User: A phenylalanine stands out from a helix of YlqD, a Bacillus taeanensis protein, amid glutamates and glutamines. That patch is the target of a nanobody design.

Target: MCGGEHLKIIKAVLVKRVLTEKSKETMLTSFESERNKLNLACKQLEFEKRKVLKRQPNQYDVVINRFEEELNSRRKRIEQLEFEIEQLQILPLGTELQAKKIQAIEEVEIGDDWERLTAPSEIIIKDGIVVEIR

Starting nanobody: QVQLQESGGGLVQAGGSLRLSCAASGRIFSNFIMGWFRQAPGKEREFVAAVGLASGSTYNADSVKGRFTISRDNAKNTVSLQMNSLKPEDTAVYYCAATLFGPNSEDAYLYWGQGTQVTVSS

Backbone model:
Amino acid sequence: MCGGEHLKIIKAVLVKRVLTEKSKETMLTSFESERNKLNLACKQLEFEKRKVLKRQPNQYDVVINRFEEELNSRRKRIEQLEFEIEQLQILPLGTELQAKKIQAIEEVEIGDDWERLTAPSEIIIKDGIVVEIR
Amino acid sequence: QVQLQESGGGLVQAGGSLRLSCAASGRIFSNFIMGWFRQAPGKEREFVAAVGLASGSTYNADSVKGRFTISRDNAKNTVSLQMNSLKPEDTAVYYCAATLFGPNSEDAYLYWGQGTQVTVSS
């Protein structure tokens, strides 16, 4: 005997990437490149700040504060990147890193376990390939 | 599954200190980066501090740098947040959280505690 009406809901799906030697090196290269760009930007901002102070050292407190805000923002990102680089180097290969959340359509039938039906599913990706669905 | 339970919240006068603790249930605590977040009334939840694996490296939000110290005890499966020189602006619900990577993004954290209230009176 066929069950009743079928309704569809949108369900969250967690996408996780397996850390491999390849993906680890790609991530490290990306983080190190961003850190280097930020370090260069900080050096450029320090140089520009010194130029403004040299020409008119006491008239531009607002301008000086703005340079420090931009420097501090970039220094904060550098600190974050340095922490992430350190953790990534320690993290064991095979670790499943949460990459994104996406949505899927799922049918609801009378009798379904509501908590299991609505709990997020997982898709595991290794080097660009789906290797497991949970 | 992993459960996190905060303790140590309460009322404290400005300039005072408080130590929050977070106990993890589960045997894989040492594989997680542990973090603290906080949410003041009417504001979005914000990152406070994180402590990394092996070496105990830490990362603090600018608003608490120099005043708050995060630490972990892998033998007891706990993470702590020592909060010194407290200000009324530090009043918030403080949440313990765990992630494998991406320690300052709320979206990266896999497990969350229920939160503990910290109130700093002027």

How should I read the results of mutating it?

Reply: Every structure and every shift in binding here is computed, with nothing measured. Each variant is compared with the current lead, initially the starting nanobody. Mutations are always in the binder, and numbering runs sequentially along each chain, without an antibody scheme.

User: Binder Ser57 and Tyr59, in CDR2, both touch target Phe83. Ser57 also hydrogen-bonds to target Glu86, Tyr59 meets target Glu79 and Gln80, and Leu110 in CDR3 rests on target Gln98. What does S57V+Y59I+L110R do?

Reply: Predicted binding is much weaker, with no reliable placement of the nanobody. Valine lacks serine's hydrogen-bonding hydroxyl, which may contribute.

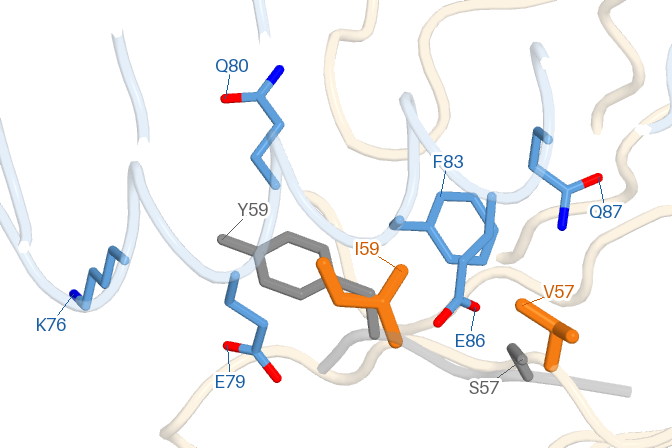
Y59I and S57V near target Glu79, Phe83 and Glu86, with old side chains gray, new ones orange and target residues blue. The close-ups each come from a single predicted structure, whose polar contacts are dashed; the text counts only contacts that most of the models share.

User: Gly52 in CDR2 only grazes target Phe83 and Gln87. What about G52N?

Reply: It is expected to hurt badly, and the bound arrangement becomes uncertain. In this sequence context, the loop may not accommodate a side chain there.

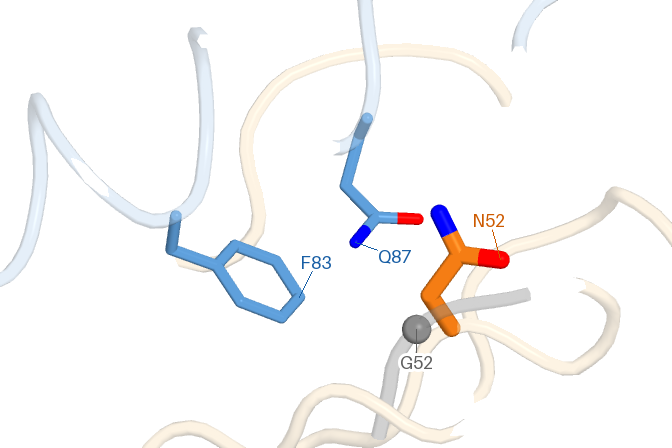
G52N overlaid on the current lead's pose, beside target Phe83 and Gln87.

User: And S55A+F101Y+P103I? Binder Ser55 has no stable contact. In CDR3, Phe101 nestles against target Met27, Phe31, Glu84 and Leu88, and Pro103 against target Phe83 and Glu84.

Reply: Predicted binding is about the same, so these are not kept. Tyr101 retains target Met27 and Phe31, while Ile103 adds target Gln80 and a backbone hydrogen bond to Glu84. Binder Ser57 trades Phe83 packing for a hydrogen bond to target Gln87. Gains and losses may cancel.

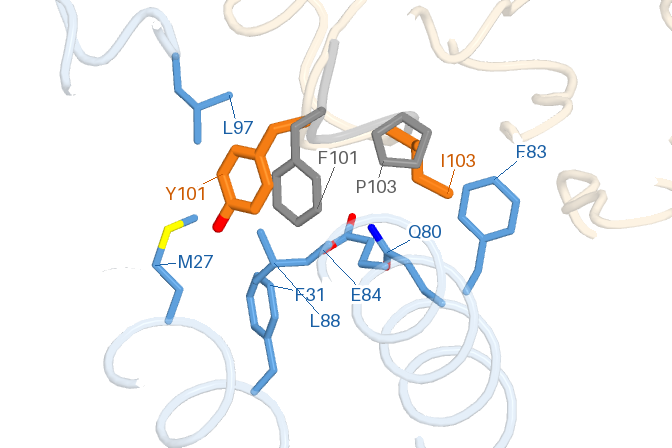
F101Y and P103I among target Met27, Phe31, Phe83 and Glu84.

User: Ser105 in CDR3 makes no lasting contact. Does S105K matter?

Reply: Predicted binding is essentially unchanged, and the current lead stays. The lysine merely brushes target Gln80, probably too lightly to count.

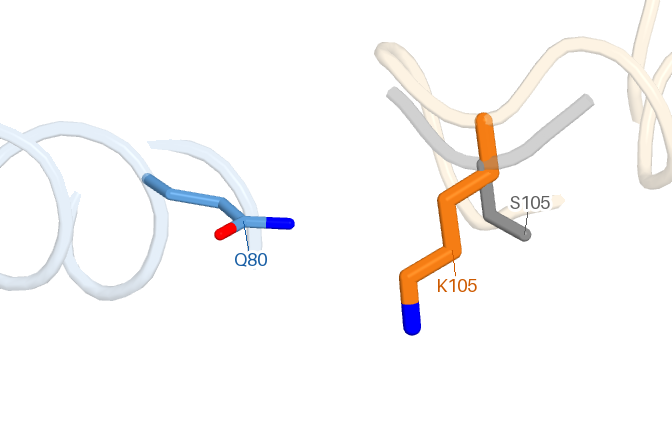
S105K beside target Gln80.

User: V51L+Y59H+P103Y changes Val51 in CDR2, which skims target Phe83, and two residues packed against that ring. How does it fare?

Reply: It is predicted to diminish binding. No dependable pose emerges, so contacts cannot explain the loss.

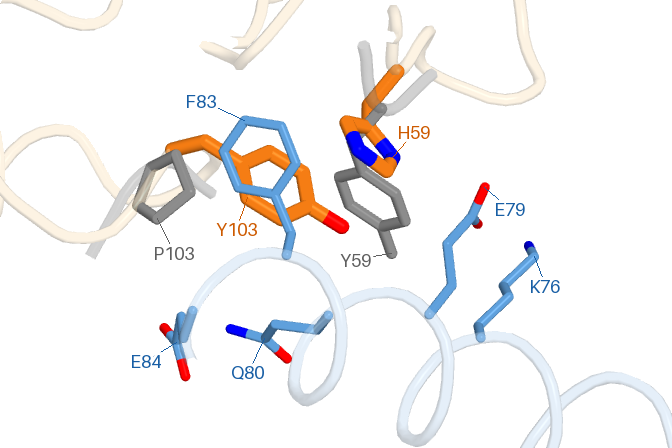
Y59H and P103Y near target Glu79, Gln80, Phe83 and Glu84.

User: Ile33 in CDR1 lies against target Phe83 and Gln87. What of I33V+S57T+L110I, which also alters the partners of target Glu86 and Gln98?

Reply: Predicted binding is far weaker, and the pose is unresolved. These conservative swaps shorten a side chain or change its branching, so exact shape may matter.

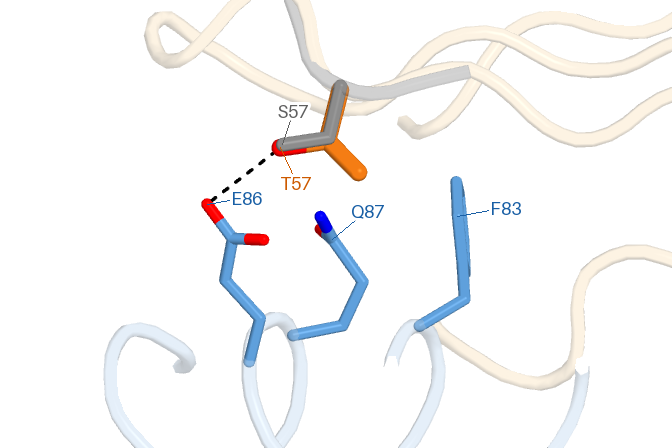
S57T with target Phe83, Glu86 and Gln87.

User: What if S57G alone removes the side chain that meets target Phe83 and Glu86?

Reply: That is expected to hurt. The complex cannot be modelled confidently; losing the hydroxyl or loosening the loop could be responsible.

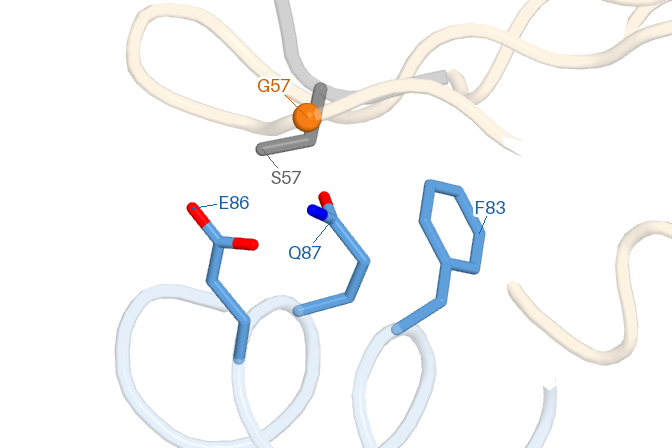
S57G facing target Phe83, Glu86 and Gln87.

User: Leu100 in CDR3 contacts target Thr95. How about V51R+Y59W+L100N, with two further changes by target Phe83?

Reply: It is predicted to diminish binding sharply, leaving no trustworthy pose. Crowding in CDR2 and lost nonpolar contact at Thr95 are both plausible.

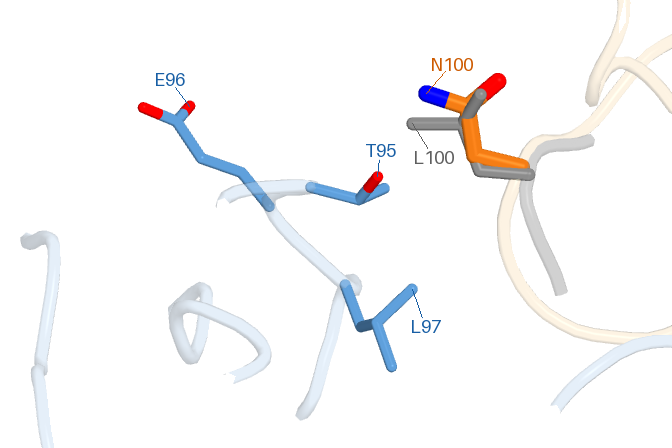
L100N superimposed on the current lead's pose, near target Thr95, Glu96 and Leu97.

User: Asn104 in CDR3 touches and hydrogen-bonds to target Gln80. What happens with S57D+L100W+N104Q, which also replaces the partners of target Glu86 and Thr95?

Reply: Predicted binding is much weaker, without a settled pose. Aspartate might repel Glu86, though its effect is not isolated.

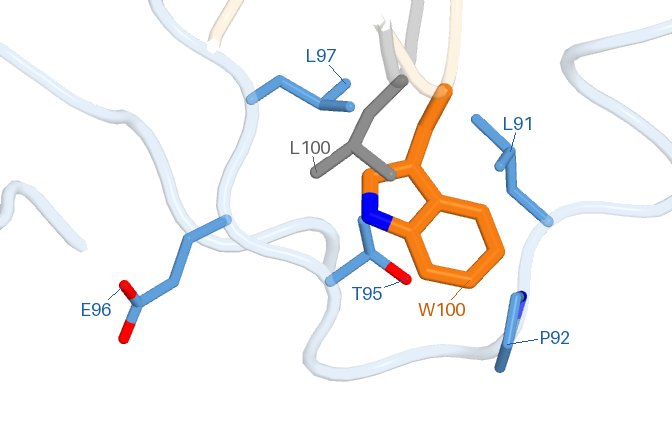
L100W near target Leu91, Pro92, Thr95 and Leu97.

User: And L110Y alone, where leucine rests on target Gln98?

Reply: Predicted binding is weaker. The new contacts are uncertain, but a rigid ring may fit this spot less well.

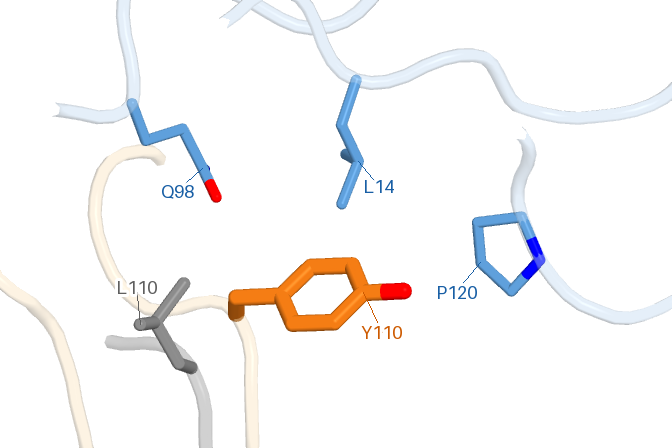
L110Y with target Leu14, Gln98 and Pro120.

User: V51Y+G52V+S57T alters two light contacts with target Phe83 and the serine bonded to target Glu86. What follows?

Reply: It is expected to hurt greatly, and no clear docking results. The combined bulk may distort CDR2.

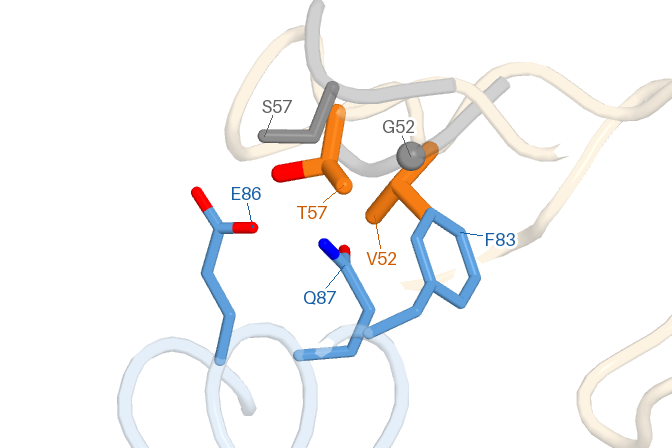
S57T and G52V laid over the current lead's pose, by target Phe83, Glu86 and Gln87.

User: In CDR2, Leu53 touches target Ile90 and Leu91 and makes a backbone hydrogen bond to Gln87, while binder Ala54 grazes Ile90. What about L53Y+A54L+F101Y, including the ring by target Met27 and Phe31?

Reply: This is predicted to diminish binding, with the pose in doubt. F101Y appears in an earlier neutral variant, which tentatively points to the CDR2 pair.

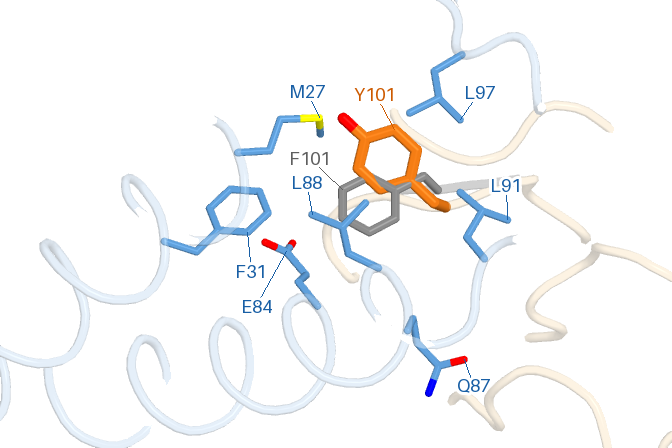
F101Y among target Met27, Phe31, Leu88 and Leu97.

User: S57I+Y59K+P103R replaces three residues lying against target Phe83. What is predicted?

Reply: Predicted binding is far weaker, with no credible placement. Despite nearby target glutamates, positive charges may not compensate for disturbed packing and the missing hydroxyl.

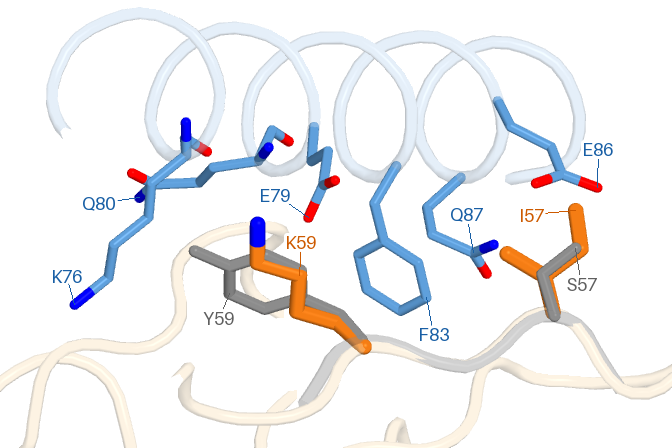
Y59K and S57I mapped onto the current lead's pose, near target Glu79, Phe83 and Glu86.

User: What about Y59Q alone, replacing the ring against target Glu79, Gln80 and Phe83?

Reply: It is predicted to boost binding greatly, and this variant becomes the current lead. Gln59 keeps the packing against Gln80 and Phe83. Binder Pro103 stops packing against Phe83, and binder Asn104 against Gln80. Those losses do not explain the gain, though a flexible, neutral amide may suit this polar stretch of helix.

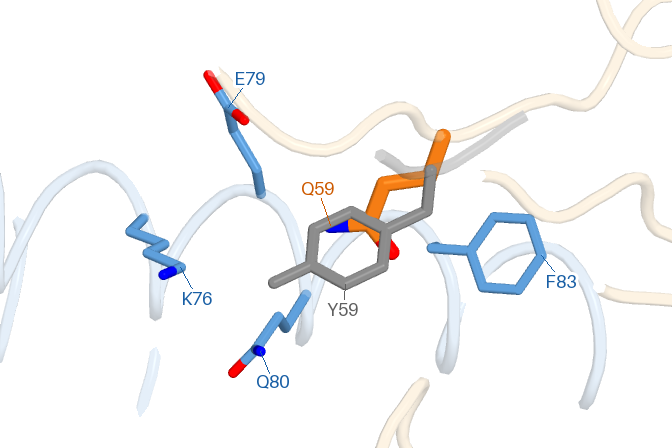
Y59Q beside target Lys76, Glu79, Gln80 and Phe83.

User: With Y59Q carried forward, what does F32M+G52N+P103L do? Phe32 in CDR1 has no stable contact, Gly52 skims target Phe83 and Gln87, and Pro103 now just brushes target Glu84.

Reply: Predicted binding is stronger, so all three join the current lead. Asn52 packs against target Phe83 and Leu103 against target Gln80 and Phe83, while Met32 makes no steady contact. Binder Leu53 loses its contacts, but Ala54 gains target Ile90, Ser55 hydrogen-bonds to target Glu86, and Asn60 makes a backbone hydrogen bond to target Lys76.

Fuller enclosure of Phe83 may be the reason, though no single mutation can be credited. G52N alone is expected to hurt the starting nanobody badly, so its effect seems to depend on the accompanying changes.

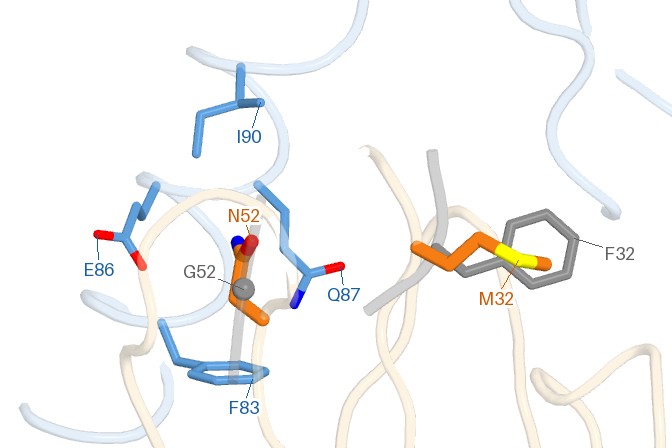
G52N and F32M with target Phe83, Glu86, Gln87 and Ile90.

User: On that background, Ala54 touches target Ile90, Thr58 in CDR2 grazes target Phe83, and Gly102 in CDR3 has a backbone hydrogen bond to target Gln87. How does A54F+T58R+G102Q fare?

Reply: It is expected to hurt severely and is not kept. No convincing pose remains; larger side chains may crowd the helix or disturb the backbone at Gly102.

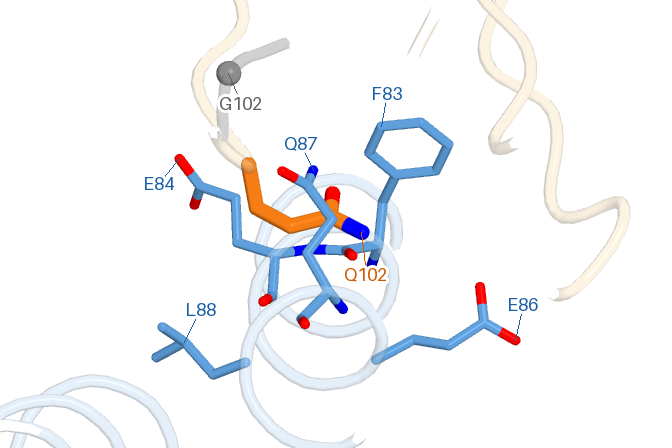
G102Q overlaid on the current lead's pose, near target Phe83, Glu84, Gln87 and Leu88.

User: Which design comes out best overall?

Reply: The one carrying F32M+G52N+Y59Q+P103L. Its predicted binding is much stronger than the starting nanobody's, with moderate confidence in the modelled interface.

Final nanobody: QVQLQESGGGLVQAGGSLRLSCAASGRIFSNMIMGWFRQAPGKEREFVAAVNLASGSTQNADSVKGRFTISRDNAKNTVSLQMNSLKPEDTAVYYCAATLFGLNSEDAYLYWGQGTQVTVSS

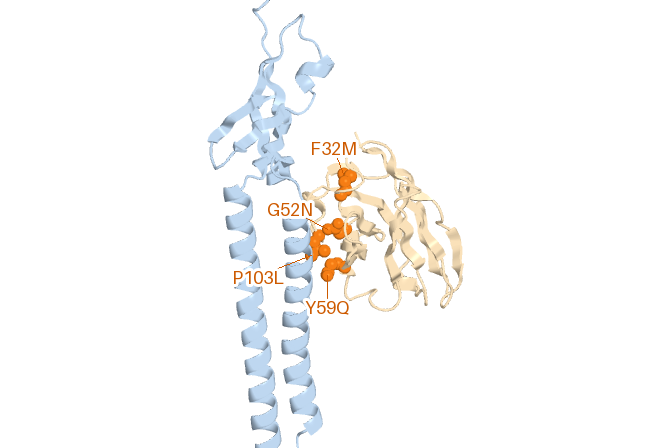
The whole final complex, with the target pale blue, the binder pale orange and side chains that differ from the start as orange spheres.

User: What does this target want from a binder?

Reply: The predictions favor surrounding target Phe83 with uncharged, modestly sized binder side chains: aliphatic Ile33 and Leu103, and polar Asn52, Ser57 and Gln59. Glutamine at 59 has the clearest individual support, and in the final model it hydrogen-bonds to the backbone of target Glu79. The small hydroxyl-bearing binder residues Ser55 and Ser57 engage target Glu86.

Binder Phe101 supplies an aromatic ring for the hydrophobic patch of target Met27, Phe31, Leu88, Leu91 and Leu97. At the edges, binder Leu100 and Leu110 cover target Thr95 and Gln98, and framework Asp62 forms a salt bridge with target Lys76.

The predictions disfavor replacing Ser57, putting tyrosine at 110, and most combinations that add bulk or charge to CDR2. Those combinations say little about any one mutation, and as Asn52 shows, a residue disfavored in one background can fit another.